An isoleucine, set among other nonpolar residues on a helix, lay at the centre of the binding site on the target, a phosphoglycerate mutase from Bacillaceae. The binder was a helical minibinder of 93 residues. All structures and binding outcomes described here were computed, and none was measured experimentally.

Target sequence: MKIGLVRHFKVIRGYPEKKIISQKELFQWIEEYETSDIEDGTVDLGGIEWTKCYSSDVHRAVKTAQQIFSGEIVKMKELREIPMYPLFNRNMKLPFLMWAILVRTAWLINHKSQLETKYDVEKRINSVLDLIMQSQNENILIVGHGAFLMMMSKELLKRGFIGKKITRPENGKLYIFEKI

Starting binder: SKKKKKILKILKDFFKENMELQQERQKAEGGMSPKEKKKLLRKTMKIFDKVLEQIEELGSDDPGVFFLTFLITEKYKKLQKELEELEEEEAKQ

Predicted complex (target, then binder):
């Protein structure tokens, strides 16, 4: 069986224009990002006949899946990105990517501010993979998000799939994992 | 765990060094010359190189560490692009 992981196409809403932003402005941008459209694109599907597609239920993932797969798309909230939560109630300003690094550091160390833990994410990854692997002779696309797909790629390797772990999740790129 | 304490120390030092450079930039109230901007940018890029080396030496296979490395690398690429733009502007003059 082959499992293909695809990160959604790039969202039209780019990084914030301001060089430094508050935590409030960060989360305002996140809301704008969530409602923004995607850039149209194509994915090199590797000459493989994909028979099923699972997608995060978030708009940017669903639209990507609809552009690359012509059959039924099964939408799953379990495929959503690892959420970012506010760290503290303080007026600090940082560049966007420094906020992202800070929040993901908090997540890595299980800081109380981050409400979905690594364990919680691993549980929903395994829930999805347990469901998908009931169809052993099928080639399955999964359309999702950067951080989540990186964690799923490692779990696939632990399950004996052959593939390259995702260390740099690019938009609209197919990552293939195969188990004989 | 020992690896979580090490990664926290590495990232704490990284944030501290970045904040020190940001304070240095803010003290230049009259603005910075192109030469001063490039010097500060190169110092910032050295801090990013250092943290990436320290994380690599840790030898972690934790996906959370990989994702942090990805984000740090994305910021580094933006810094490289910013430096290239400053050098292109000088070449046009």
């Amino acid at each position: 069986m082959k499992i293909g992981l695809v990160r959604h196409f790039k969202v039209i809403r780019g990084y914030p224009e301001k060089k430094i932003i508050s935590q409030k402005e960060l989360f305002q941008w996140i809301e704008e990002y969530e409602t923004s459209d995607i850039e149209d694109g194509t994915v090199d599907l590797g000459g493989i006949e994909w028979t099923k597609c699972y997608s995060s239920d978030v708009h940017r993932a669903v639209k990507t899946a609809q552009q690359i797969f012509s059959g039924e798309i099964v939408k799953m909230k379990e495929l959503r990105e690892i959420p970012m939560y506010p760290l503290f109630n303080r007026n600090m300003k940082l560049p966007f990517l420094m906020w992202a690094i800070l929040v993901r550091t908090a997540w890595l160390i299980n800081h109380k501010s981050q409400l979905e833990t690594k364990y919680d994410v691993e549980k929903r990854i395994n829930s999805v993979l347990d469901l998908i692997m009931q169809s052993q002779n099928e080639n399955i696309l999964i359309v999702g998000h950067g951080a989540f797909l990186m964690m799923m790629s490692k779990e696939l390797l632990k399950r004996g799939f052959i593939g390259k772990k995702i260390t740099r999740p690019e938009n609209g790129k197919l990552y293939i994992f195969e188990k004989i | 765990s020992k690896k979580k304490k090490k990664i926290l120390k590495i990232l704490k030092d990284f944030f501290k060094e970045n904040m020190e450079l940001q304070q240095e930039r803010q003290k230049a109230e009259g603005g910075m010359s192109p030469k001063e901007k490039k010097k500060l940018l190169r110092k910032t890029m050295k801090i990013f190189d250092k943290v990436l080396e320290q994380i690599e030496e840790l030898g972690s296979d934790d996906p959370g560490v990989f994702f942090l490395t990805f984000l740090i690398t994305e910021k580094y690429k933006k810094l490289q692009k910013e430096l290239e733009e400053l050098e292109e502007e000088e070449a046009k003059q």

The binder's first and third helices initially covered the target helix bearing that residue, Ile101. Each trial mutated the best design so far and was compared with it.

## Trial 1: positions 11 and 77

Leu11→Phe replaced a leucine resting on target Thr105, and Lys77→Leu removed a positive charge near target Arg168. Predicted binding was greatly reduced. The binder adopted a different pose in which neither new residue held a steady contact, and the effects of the two mutations could not be separated.

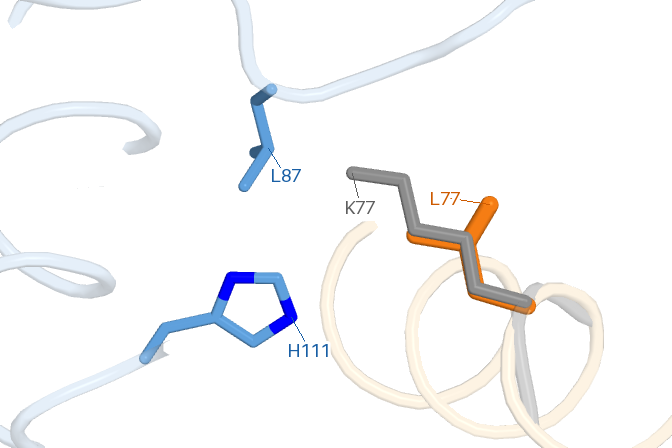
Lys77→Leu with target Leu87 and His111, the old binder overlaid on the new pose (old side chain gray, new orange, target residues blue). In every panel, a dashed line is a polar contact in that particular model; the text goes by what most predictions agree on, which may be fewer bonds.

## Trial 2: position 66

Phe66→Arg replaced a ring lying against target Lys165 and Thr167. The mutation was predicted to be neutral and was not kept. Arg66 sat near the like charge of Lys165, a cost perhaps offset by a new salt bridge from binder Glu74 to target Arg168.

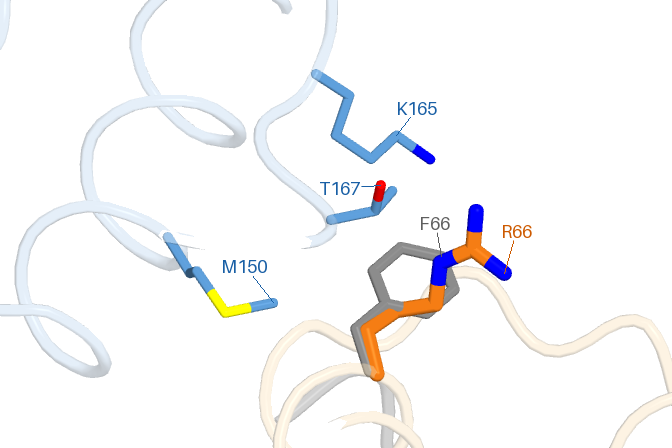
Phe66→Arg with target Met150, Lys165 and Thr167.

## Trial 3: positions 15, 64 and 71

Phe15→Met, Gly64→Lys and Leu71→Val were combined. On the target, Phe15 had touched Met98, Ile101 and Leu102, Gly64 had grazed Trp107 and Leu108, and Leu71 had met Ala100, Ile101 and Arg104. The variant was predicted to bind far worse. It could not be placed reliably, so no contacts were available to explain the loss.

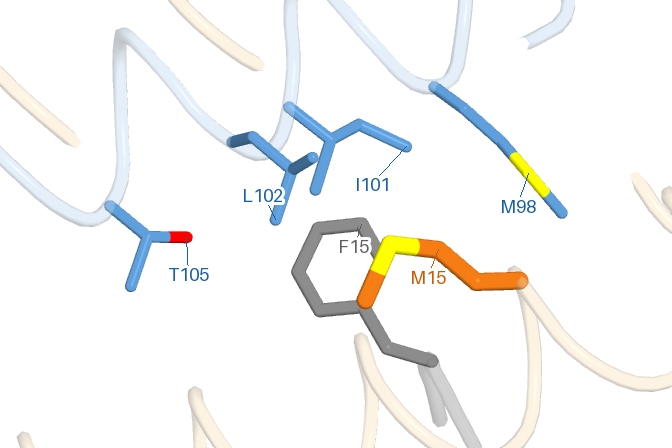
Phe15→Met with target Met98, Ile101, Leu102 and Thr105.

## Trial 4: positions 15 and 78

Phe15→Met, at the same nonpolar patch, was paired with Lys78→His, whose lysine had lain against target Tyr15 and Leu97. The result was expected to be a weaker binder. Met15 kept the ring's partners, but His78 made no steady contact, and the shifted pose lost the salt bridge from binder Asp62 to target Lys118.

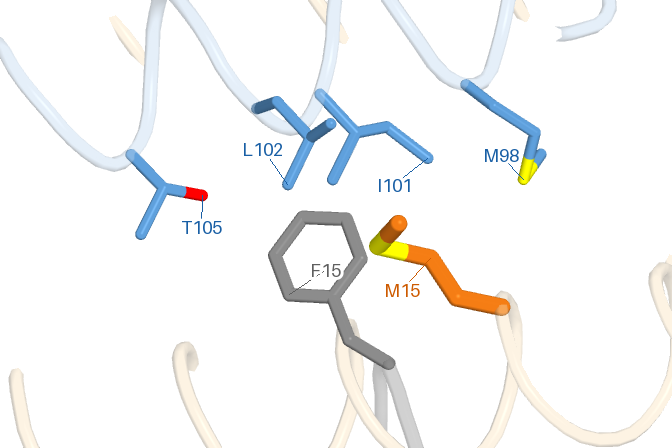
Phe15→Met beside target Met98, Ile101, Leu102 and Thr105.

## Trial 5: positions 7, 15 and 72

Ile7→Leu, Phe15→Asn and Ile72→Val altered residues touching target Leu108, the Met98 patch and Ile101, respectively. Together they were predicted to be strongly deleterious. The pose shifted: Leu7 only brushed Leu108, Asn15 lost target Leu102, and Val72 moved to target Leu97. Poorer nonpolar packing was a plausible cause.

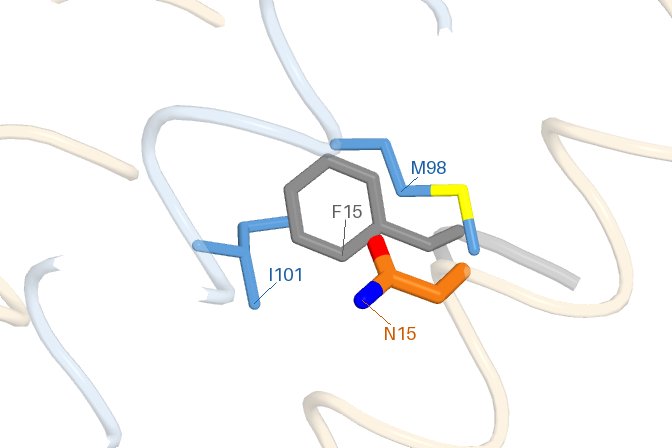
Phe15→Asn with target Met98 and Ile101, the old binder overlaid on the new pose.

## Trial 6: positions 8 and 19

Leu8→Phe and Met19→Tyr replaced a leucine against target Ile109 and a methionine grazing target Leu94. Predicted binding improved, and both were carried forward. Phe8 stayed on Ile109, Tyr19 had no steady partner, and binder Phe66 gained target Met150. The larger Phe8 may have covered Ile109 better, though neither mutation was tested alone.

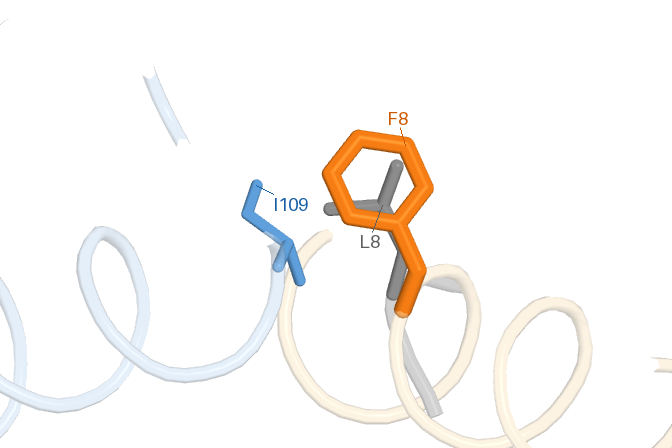
Leu8→Phe with target Ile109.

## Trial 7: position 15

Phe15→Met was made alone, replacing a ring now in contact with target Met98, Ile101, Leu102 and Thr105. This design was expected to be a much weaker binder. Met15 retained only Ile101 and Leu102, and binder Leu68 and Leu71 also lost contacts, suggesting that the broad ring supported the surrounding packing.

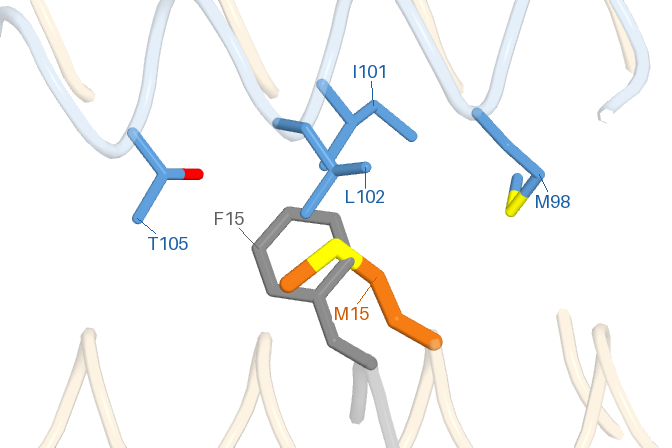
Phe15→Met among target Met98, Ile101, Leu102 and Thr105.

## Trial 8: position 68

Leu68→Thr changed a residue nestled among target Ile101, Arg104, Thr105 and Leu108. Predicted binding fell sharply. Threonine scarcely reached those residues and was probably too short and polar to fill the space.

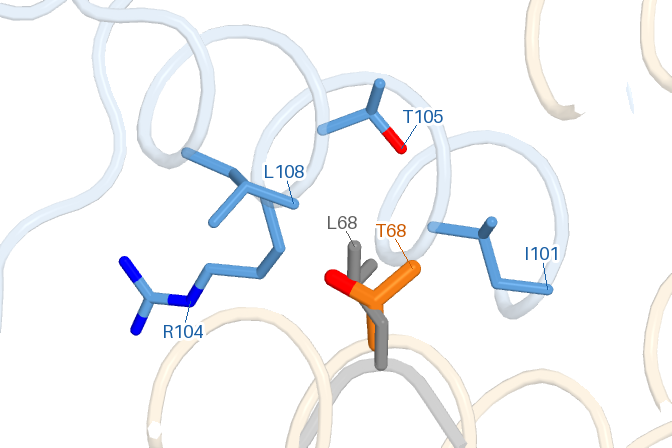
Leu68→Thr with target Ile101, Arg104, Thr105 and Leu108.

## Trial 9: positions 18, 25 and 81

Asn18→Tyr, Arg25→Ala and Lys81→Glu were introduced together. Of the old residues, only Asn18 had a steady target partner, Met98. The variant was predicted to bind better and became the best design so far. On the target, Tyr18 spanned Pro95, Leu97 and Met98, Ala25 met Lys19, and Glu81 formed a salt bridge with Lys10. The pose shifted, bringing binder Tyr19 onto target Ile20 and Pro95 while binder Phe8 left target Ile109. Wider coverage of the target's loops may have explained the gain, which could not be assigned to one mutation.

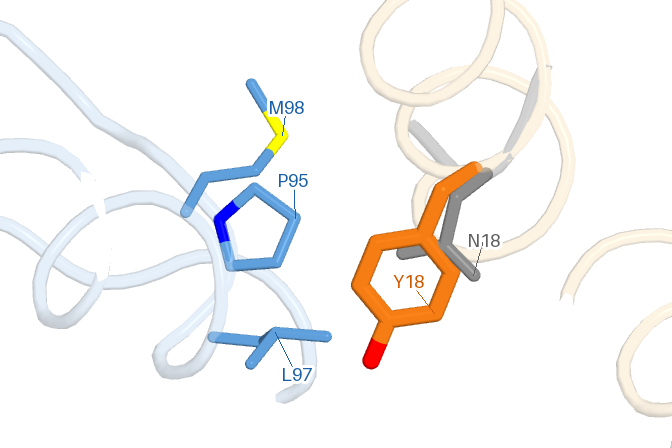
Asn18→Tyr with target Pro95, Leu97 and Met98, the old binder overlaid on the new pose.

## Trial 10: position 22

Gln22→Arg replaced a glutamine lying against target Lys19 and Pro95. It was predicted to be deleterious. Arg22 kept Pro95 and hydrogen-bonded to the backbone of target Lys18, but binder Tyr19, Ala25 and Gln26 lost contacts with that lysine-bearing loop, which may have accommodated a long cation poorly.

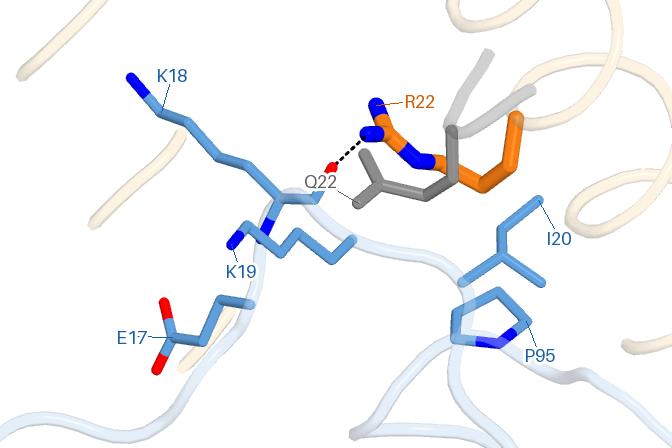
Gln22→Arg with target Glu17, Lys18, Lys19, Ile20 and Pro95.

## Trial 11: position 23

Gln23→Lys altered a residue touching target Ile20. Predicted binding was essentially unchanged, and glutamine was retained. Lysine only skimmed Ile20, suggesting that this contact contributed little.

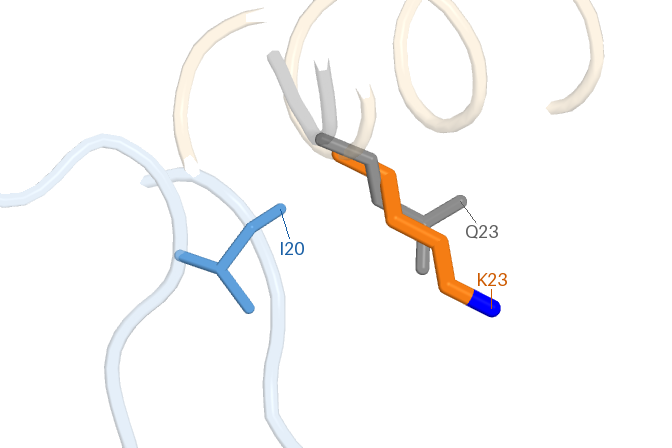
Gln23→Lys with target Ile20.

## Trial 12: position 15

Phe15→Met was tested in the updated design, where the ring touched target Met98, Ile101 and Leu102. Predicted binding was again greatly reduced. Methionine kept the same partners, and contacts elsewhere were both gained and lost, leaving the size of the drop unexplained.

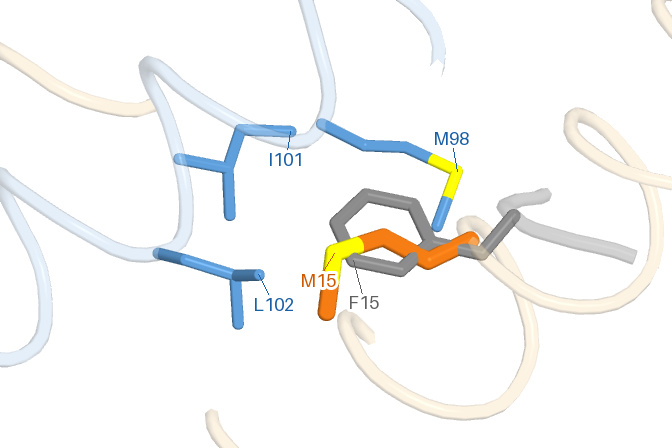
Phe15→Met with target Met98, Ile101 and Leu102.

## Trial 13: positions 15 and 78

Phe15→Trp enlarged the ring on that patch, while Lys78→Asn changed a neighbour of target Tyr15. The pair was predicted to be neutral and was not adopted. Trp15 touched target Leu94, Met98 and Leu102, and Asn78 stayed on target Tyr15. This fitted an aromatic preference at binder position 15, although compensation between the mutations remained possible.

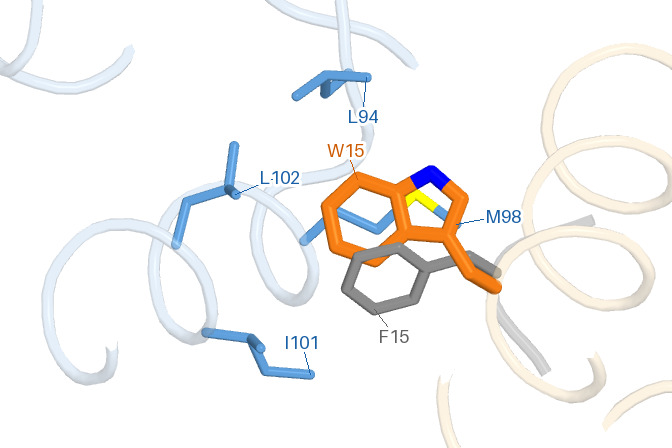
Phe15→Trp with target Leu94, Met98, Ile101 and Leu102.

## Trial 14: positions 18, 19 and 26

Tyr18→Val, Tyr19→Met and Gln26→Trp were combined. The tyrosines had together covered target Ile20, Leu94, Pro95, Leu97 and Met98, and Gln26 had hydrogen-bonded to the backbone of target Lys19. The design was predicted to bind worse. In a shifted pose, Val18 kept only Met98, Met19 kept only Leu94, and Trp26 grazed target Lys93, probably loosening the hold on the loops.

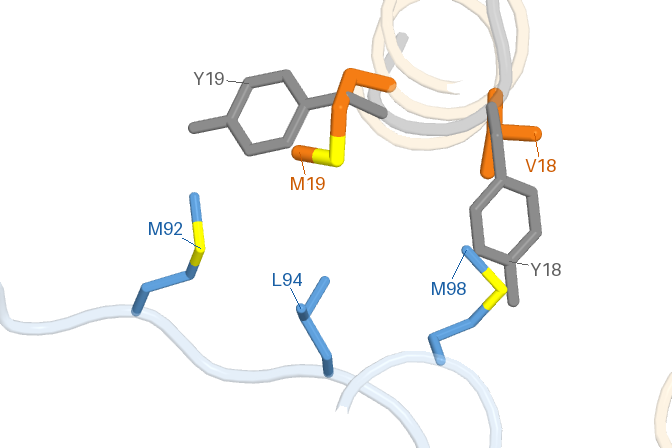
Tyr19→Met and Tyr18→Val with target Met92, Leu94 and Met98, the old binder overlaid on the new pose.

## Trial 15: positions 67 and 68

Phe67→Trp replaced a ring among target Trp107, Leu108, Ala147, Met150 and Met151, and Leu68→Ile a residue on target Ile101. The variant was expected to be a weaker binder. Ile68 kept Ile101, whereas Trp67 traded Trp107, Leu108 and Met151 for target Arg104, Gly146 and Pro169. Either the bulkier ring or the altered branching may have fitted less well.

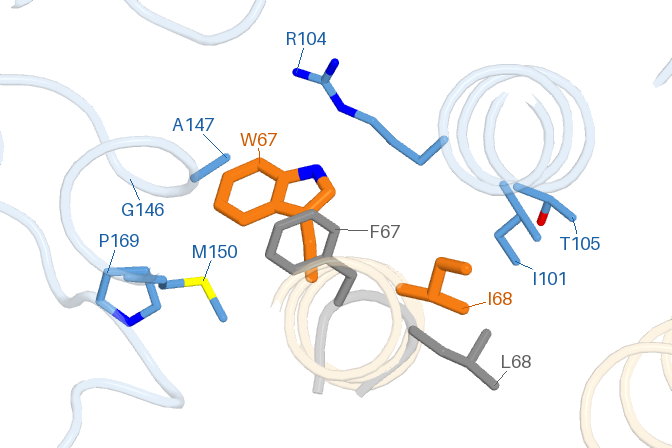
Phe67→Trp and Leu68→Ile with target Ile101, Arg104, Thr105, Gly146, Ala147, Met150 and Pro169.

## Trial 16: positions 19 and 22

Tyr19→Phe and Gln22→Phe were paired. The tyrosine had touched target Ile20, Leu94, Pro95 and Met98, and the glutamine target Lys19 and Pro95. Predicted binding was reduced. As the pose shifted, Phe19 kept only Leu94 and Phe22 took over its other partners, so the rings may have competed for one surface.

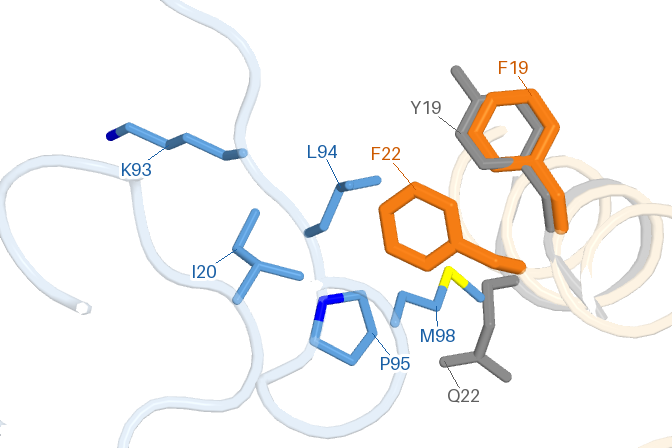
Tyr19→Phe and Gln22→Phe with target Ile20, Lys93, Leu94, Pro95 and Met98, the old binder overlaid on the new pose.

## Trial 17: position 73

Thr73→Ala changed a residue in marginal contact with target Arg168. The mutation was predicted to be beneficial and was kept. Ala73 settled against Arg168, binder Phe8 gained target Thr105 and Ile109, and binder Phe14 gained target Ile101. The small, helix-favoring alanine may have allowed a closer approach.

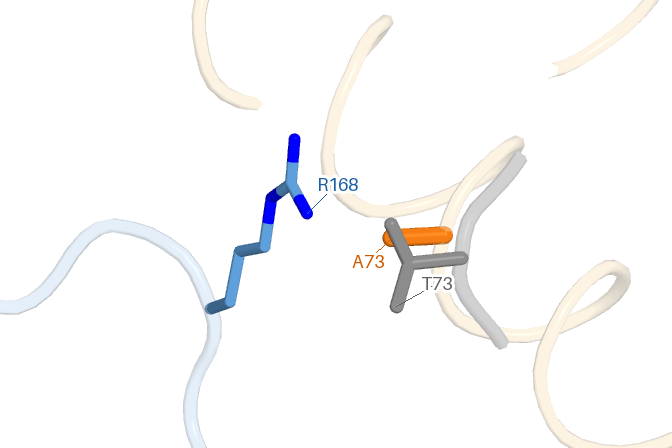
Thr73→Ala with target Arg168.

## Trial 18: position 71

Leu71→Glu replaced a leucine against target Ala100, Ile101 and Arg104. The variant was predicted to bind worse. Glu71 kept only Ala100 and formed no salt bridge with Arg104, suggesting that this spot suited nonpolar packing better than a charge.

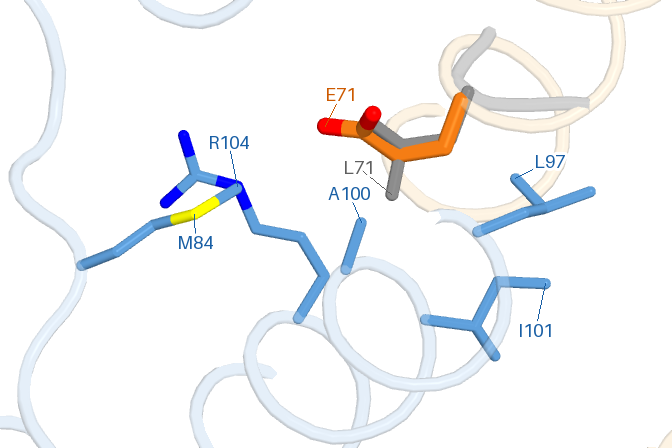
Leu71→Glu with target Met84, Leu97, Ala100, Ile101 and Arg104.

## The final design and the target's preferences

The best design overall came from trial 17 and carried Leu8→Phe, Asn18→Tyr, Met19→Tyr, Arg25→Ala, Thr73→Ala and Lys81→Glu. It was predicted to bind far better than the start, with a confidently modelled interface.

Final binder: SKKKKKIFKILKDFFKEYYELQQEAQKAEGGMSPKEKKKLLRKTMKIFDKVLEQIEELGSDDPGVFFLTFLIAEKYKKLQEELEELEEEEAKQ

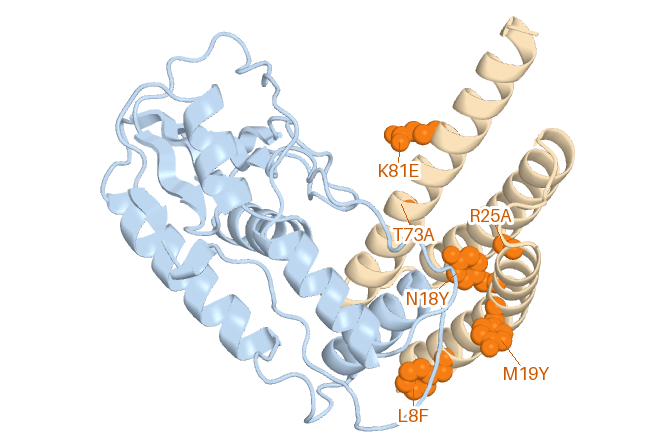
The final complex, with the target pale blue, the binder pale orange and side chains that differ from the start as orange spheres.

The predictions favored a nonpolar core against the target's Ile101 helix, with an aromatic ring at binder position 15 and leucines at 68 and 71. Binder Phe67 extended this core to target Met150 and Met151, and binder Phe8 to target Ile109. At the edges, they favored a small alanine at binder position 73, facing target Arg168, and tyrosines at 18 and 19 with glutamine at 22, around target Pro95. Support for Phe8, Phe67 and the tyrosines came only from combined mutations.

The predictions disfavored methionine at binder position 15, a short polar residue at 68, a negative charge at 71 and arginine at 22. Positive charges at 23 and 66 brought no expected benefit.